Q: A glutamate on a helix of the Capnocytophaga plasmid stabilisation system protein faces the loops of a nanobody.

The target sequence is: MIHRQAEIDLEEIVVYYNKIRENLGFEVYEEIYSYIQEIKSRPFSFRKEIEQVRVCFTKRFHFGIYFLIVEELSKIWIIGAINAKEDPNKLLRRLTIINIPQK

The starting binder is: QVQLQESGGGLVQAGGSLRLSCTTSGFTGDIGILSWFRQAPGEEREFVGAISGSSGRTDYADSVEGRFTISRDNAKNTFYLQMNSLKTEDTAVYYCARPSYSVTDRGLKGSYGVWGQGTQVTVSS

Co-folded model of the target and the binder:
């Protein structure tokens, strides 16, 4: 399950990186997708970053994939794909937009 | 099956304007990203700009930034490339394209897999 704001992140990544080099944005998305599959298979193996929000960092492109575990549905909720080196405050702004409990 | 069709190409004098359209059909959800490319004779295909269907954010090649604008109609089935202050070097066949993604046993693969047939833009001096 992917939050609307995380879908926007993925689209913007593809647009941005494809401008830099033909098809580079697809490579970034492909890596993020592979790590989303890892999160779905082993969600509790990834550390909490802030409150109940957990993070998985991609190795090649260094994106943080931020997610919640929705235990009632036995699902994960991807809330962001964020390169913290480019904008270290983006995660905090995301949490205010999507109204995630911070306790 | 998703299809794209460009229209609005033609002959225009340098300094003039032209609006291209890209009509989508066979599409049942958000298109995601719609991109414009161009190709002059003997040249490689060149990125022009793109729009995120989700956010409406745009991005442009340096060569056209400030002169070209990408937008979408309210019905969400047509995209526009507004070309202003046209130069002779803008002469090319213009294409719209969108990503397609497939899931294989090796993971997800993405590419610009859906293309229109192109529309000719000719800028005379």
């Amino acid at each position: 399950m992917i939050h609307r704001q995380a879908e926007i992140d993925l689209e913007e990544i593809v647009v941005y990186y494809n401008k830099i080099r033909e098809n580079l944005g697809f490579e970034v998305y492909e890596e993020i997708y592979s790590y989303i599959q890892e999160i779905k298979s082993r969600p509790f193996s990834f550390r909490k970053e802030i409150e109940q929000v957990r993070v998985c960092f991609t190795k090649r492109f260094h994106f943080g994939i931020y997610f919640l575990i929705v235990e009632e549905l036995s699902k994960i909720w991807i809330i962001g794909a964020i390169n913290a080196k480019e904008d270290p405050n983006k995660l905090l702004r995301r949490l205010t937009i999507i109204n995630i409990p911070q306790k | 099956q998703v299809q794209l069709q460009e229209s609005g190409g033609g002959l225009v004098q340098a300094g003039g304007s032209l609006r291209l359209s890209c009509t989508t059909s066979g599409f049942t959800g958000d298109i995601g990203i719609l991109s414009w490319f161009r190709q002059a004779p003997g040249e490689e295909r060149e990125f022009v700009g793109a729009i995120s269907g989700s956010s409406g954010r745009t991005d442009y090649a340096d060569s056209v930034e400030g002169r070209f604008t990408i937008s979408r109609d309210n019905a969400k089935n047509t995209f526009y490339l507004q070309m202003n202050s046209l130069k002779t070097e803008d002469t090319a066949v213009y294409y719209c394209a969108r990503p397609s993604y497939s899931v294989t046993d090796r993971g997800l693969k993405g590419s610009y897999g859906v293309w229109g047939q192109g529309t000719q833009v000719t800028v005379s001096s």

What surrounds that glutamate?

A: It is target E11, hydrogen-bonded to binder S52 and S54. Nearby, target V14, V15, F26 and Y29 offer nonpolar surface. Numbering runs sequentially along each chain, without an antibody scheme. All structures and binding outcomes here are computed, with nothing measured.

Q: Each round builds on the best design so far, the reference. What should I expect from G110N?

A: Weaker binding, likely. Binder G110 in CDR3 makes a backbone hydrogen bond to target E30, and the variant has no reliable pose. The loop may need glycine's small size or flexibility.

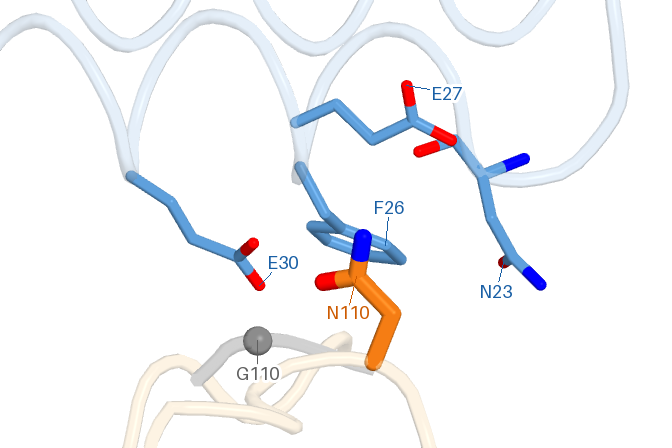
G110N, overlaid on the earlier pose, with the old residue gray, the new orange, and target N23, F26, E27 and E30 blue. Throughout, dashed lines are the polar contacts of just the one model drawn; the text counts only contacts that most of the models share.

Q: What outcome do you anticipate for Y101K?

A: A predicted decline. The CDR3 tyrosine rests against target F26 and Y29, whereas the lysine variant cannot be placed with confidence. A flexible, charged chain probably replaces a ring poorly among aromatics.

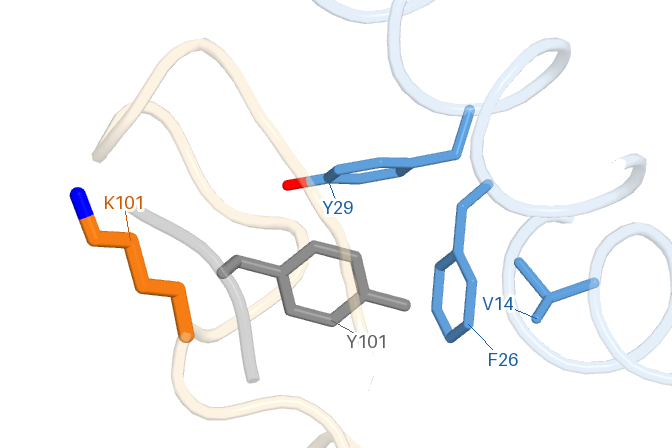
Y101K beside target V14, F26 and Y29.

Q: Is D30L an improvement on the reference?

A: No, it is predicted roughly equal, so the reference stays. In CDR1, aspartate grazes target R4 and leucine grazes target Y29. Binder I31 gains packing on target L10, E11 and Y29, while binder L108 loses target E30, with no evident net benefit.

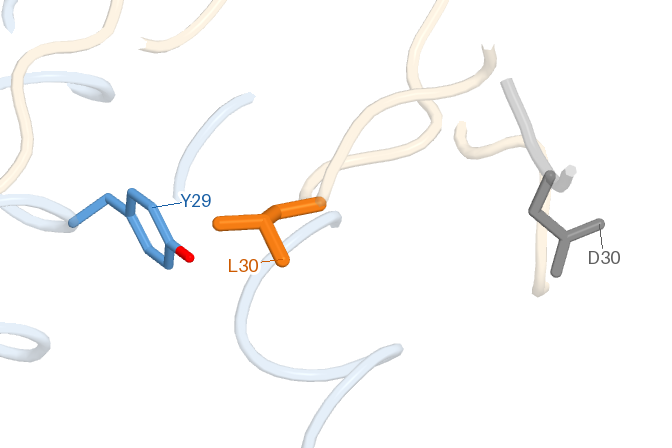
D30L near target Y29, with the old binder overlaid on the new pose.

Q: Do G53T and R57P together push affinity up or down?

A: Down, in the prediction. In CDR2, G53 skims target E11 and R57 forms a salt bridge with target E12. The variant's placement is uncertain. Proline removes a charge and threonine may crowd the loop, but their effects cannot be separated.

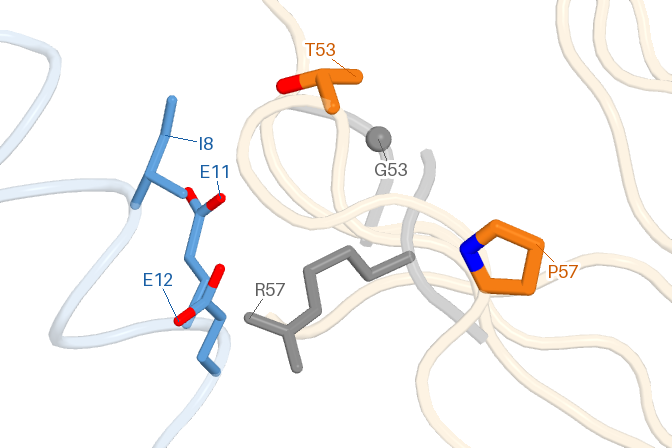
G53T and R57P near target I8, E11 and E12.

Q: Does V103P reduce the binder's hold?

A: Yes, the modelled hold is reduced. V103 in CDR3 only brushes target Y33, so contacts explain little. No dependable pose emerges, perhaps because proline restricts the loop's backbone.

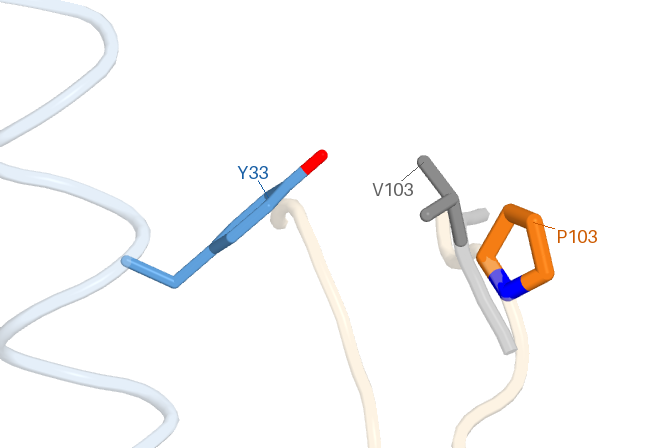
V103P beside target Y33.

Q: How does S54R compare with the reference?

A: It far outperforms it in predicted affinity and becomes the reference. Serine in this CDR2 position hydrogen-bonds to target R4 and E11. Arginine keeps the backbone bond to E11, lies along target E7, I8 and E11, and forms salt bridges with both glutamates. Binder G53 also gains a backbone bond to E11. A long, positive side chain seems well matched to this acidic patch.

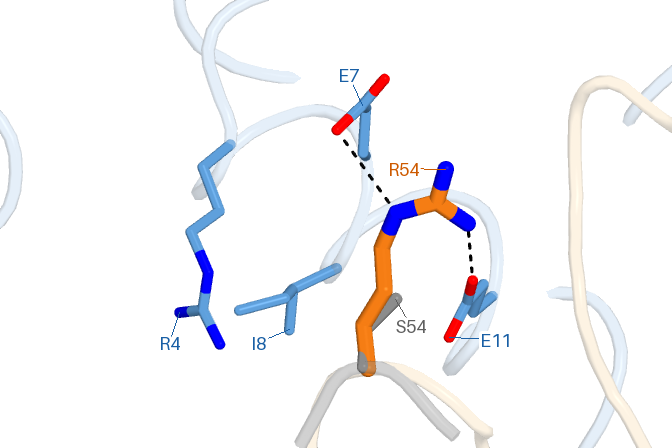
S54R among target R4, E7, I8 and E11.

Q: What would you expect from adding A50I?

A: Stronger predicted binding, and the edit is carried forward. Alanine in CDR2 touches target V15, while isoleucine reaches V14 too, plausibly filling nonpolar space. Binder F37 and Y112 gain packing on target E22, and binder D62 pairs with target K19, although binder I33 and L108 each give up some packing.

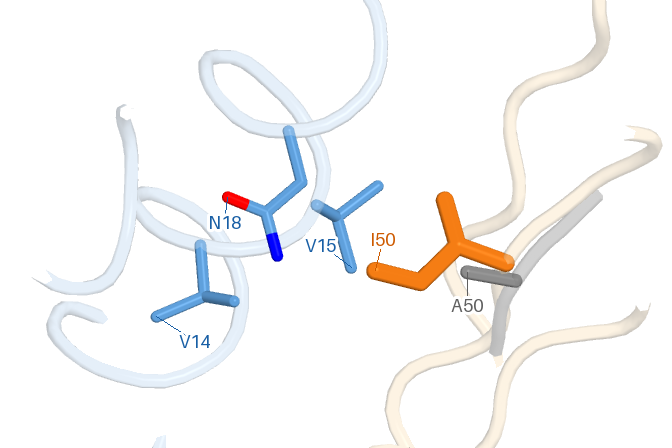
A50I beside target V14, V15 and N18.

Q: What do you anticipate for S111G?

A: A large predicted decline. Serine in CDR3 hardly meets target F26, and glycine only skims F26 and N23. Binder F47 loses target K19 and binder Y112 loses target E22, despite new packing elsewhere. Serine may be supporting the loop's shape.

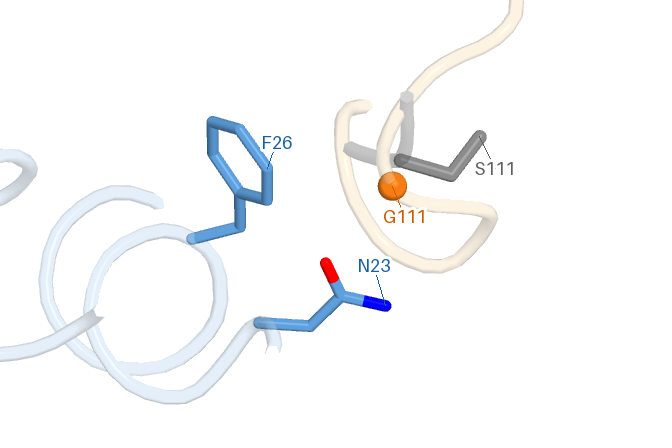
S111G near target N23 and F26.

Q: Does R54F improve on the reference?

A: No, it is predicted to be a big step backward. Phenylalanine lies against target R4, E7 and E11 and keeps the backbone bond, but forfeits the salt bridges. Binder I31 and G32 also lose contact with E11. Arginine's charge pairing apparently outweighs any repulsion from target R4.

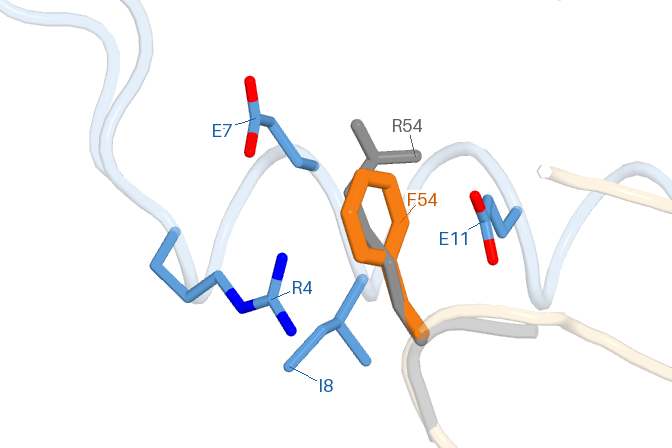
R54F among target R4, E7, I8 and E11.

Q: Which way does affinity move with S52R plus Y112D?

A: Far down, by the model. Binder S52 hydrogen-bonds to target E11, while binder Y112 bonds to target N18 and covers E22 and F26. The variant has no trustworthy pose. Crowding by arginine or an aspartate near acidic E22 could each be responsible.

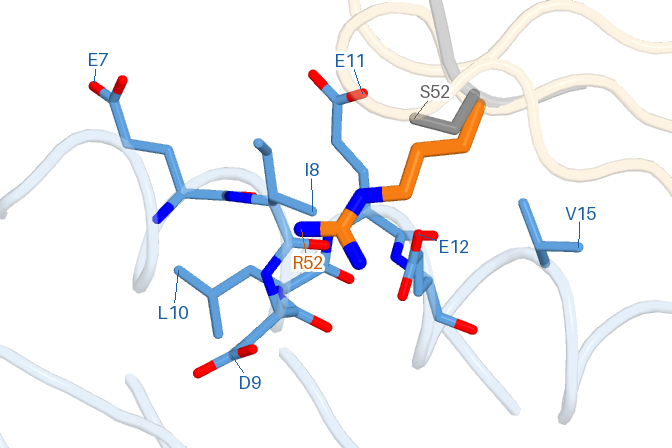
S52R, overlaid on the earlier pose, near target E7, I8, E11, E12 and V15.

Q: Do R54S and S111P together loosen the hold?

A: Yes, the predicted hold is greatly reduced. Serine keeps hydrogen bonds to target E11 but loses the salt bridges. Proline presses against target N23 and F26, yet the pose shifts and binder F37, F47 and I50 lose packing. This round alone cannot divide the blame.

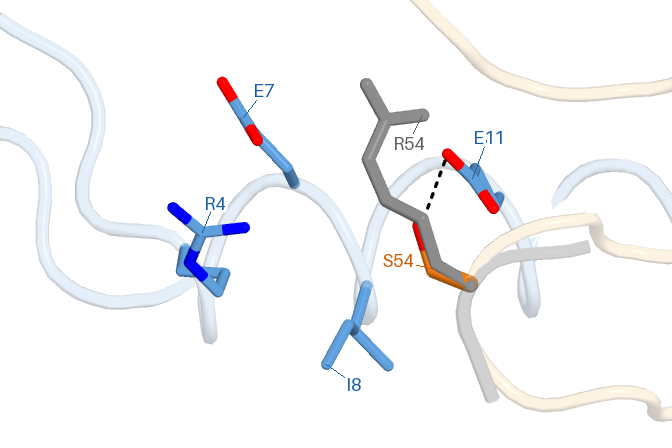
R54S beside target R4, E7, I8 and E11.

Q: How does I33M measure up?

A: It falls far short of the reference in computed affinity. The CDR1 isoleucine sits against target E11 and V14, and methionine leaves the pose unresolved. Both are nonpolar, so the compact, branched shape probably matters.

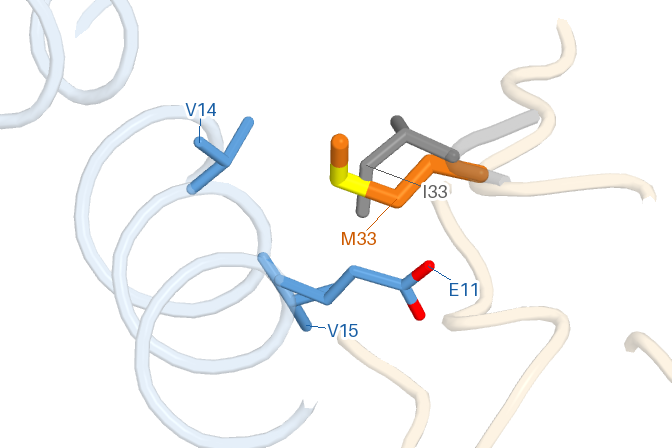
I33M beside target E11, V14 and V15.

Q: What should I expect from S55G?

A: Expect much weaker binding. The CDR2 serine hydrogen-bonds to target E12 in the reference, whereas glycine makes no lasting contact. The binder shifts, and its D62 loses the salt bridge to target K19. That small hydroxyl may help position the whole interface.

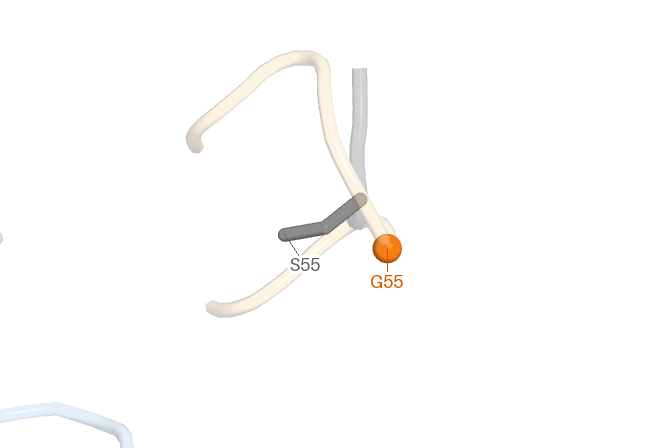
S55G, with the old binder overlaid on the new pose.

Q: And what outcome for Y112L?

A: A steep predicted decline. The CDR3 tyrosine hydrogen-bonds to target N18 and rests on E22 and F26, and with leucine no convincing pose appears. Nonpolar bulk seems insufficient without the ring and hydroxyl.

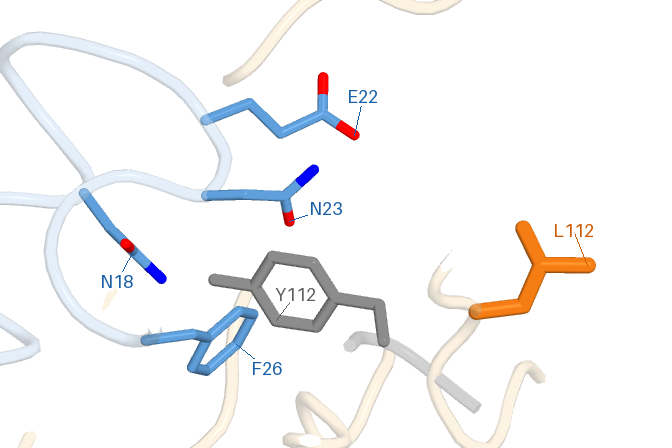
Y112L, overlaid on the earlier pose, near target N18, E22, N23 and F26.

Q: Is R54S by itself an improvement?

A: No, a predicted step backward. Hydrogen bonding to target E11 remains, but arginine's packing and its salt bridges to target E7 and E11 go. The drop is smaller than with S111P included, suggesting that proline does harm of its own.

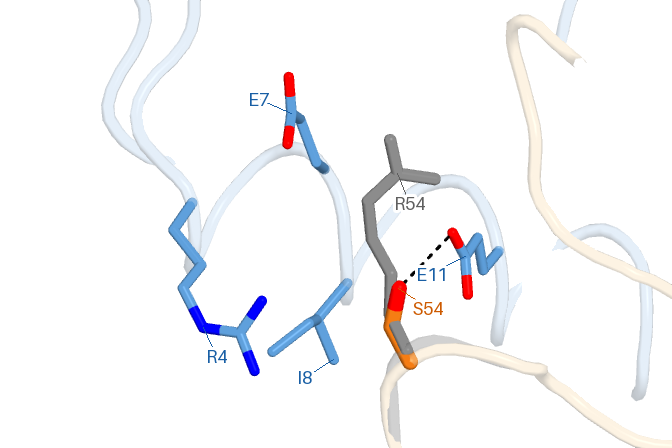
R54S among target R4, E7, I8 and E11.

Q: Do D30R and Y101F together send affinity up or down?

A: Up, in the prediction, and both join the reference. Neither old residue has a stable target contact in the preceding reference. Now binder R30 lies against target Y29 and Y33, and binder F101 against F26 and Y29. Binder I31 also gains target L10 and V14. Arginine's flat end and phenylalanine's ring both suit aromatic surfaces, but neither edit can take sole credit.

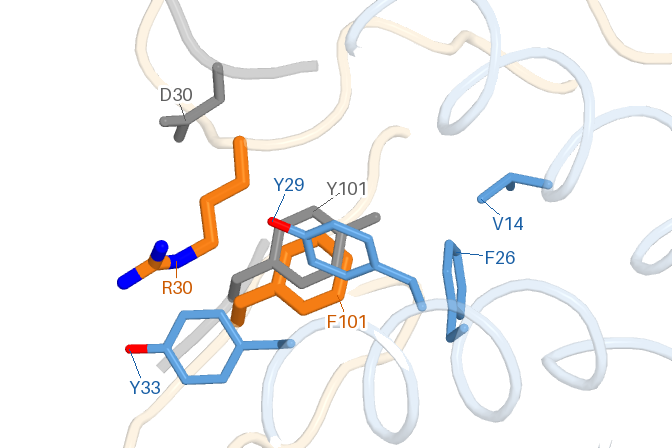
D30R and Y101F near target V14, F26, Y29 and Y33.

Q: Does I31L with I50A reduce the hold?

A: Yes, the modelled hold weakens. Leucine keeps isoleucine's partners, target L10, E11, V14 and Y29, while alanine keeps target V15 but loses V14. Binder D59 and D62 lose their salt bridges to target K19. The earlier A50I result points toward alanine as a cause, though leucine may contribute.

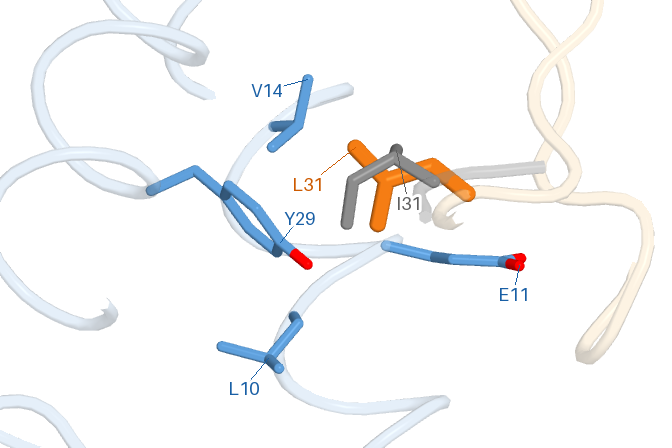
I31L beside target L10, E11, V14 and Y29.

Q: Which design comes out best overall?

A: The one carrying D30R, A50I, S54R and Y101F, predicted to bind far better than the start, with a confidently modelled interface.

Its sequence is: QVQLQESGGGLVQAGGSLRLSCTTSGFTGRIGILSWFRQAPGEEREFVGIISGRSGRTDYADSVEGRFTISRDNAKNTFYLQMNSLKTEDTAVYYCARPSFSVTDRGLKGSYGVWGQGTQVTVSS

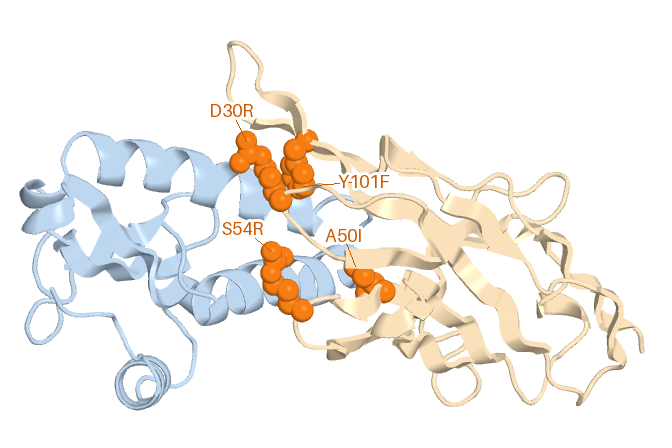
The final complex, with the target pale blue, the binder pale orange and side chains changed from the start as orange spheres.

Q: What does this target want from a binder?

A: The predictions favor charge pairing and hydrogen bonds along its acidic helix: binder R54 against target E7 and E11, with small, polar binder S52 and S55 meeting target E11 and E12. Beside these, they favor branched nonpolar side chains at binder positions 31, 33 and 50, covering target L10, V14 and V15.

Target F26, Y29 and Y33 are best served in the models by the flat groups of binder R30, F101 and Y112, the last also bonding to target N18. Further salt bridges join binder D59 and D62 to target K19, and binder R45 to target E22, though no edit tests them directly.

The predictions disfavor removing the charge at binder position 54, replacing the ring at 101 with lysine or at 112 with leucine, and putting methionine at 33. They also favor keeping binder S55, V103, G110 and S111, where even residues with modest target contact appear costly to change.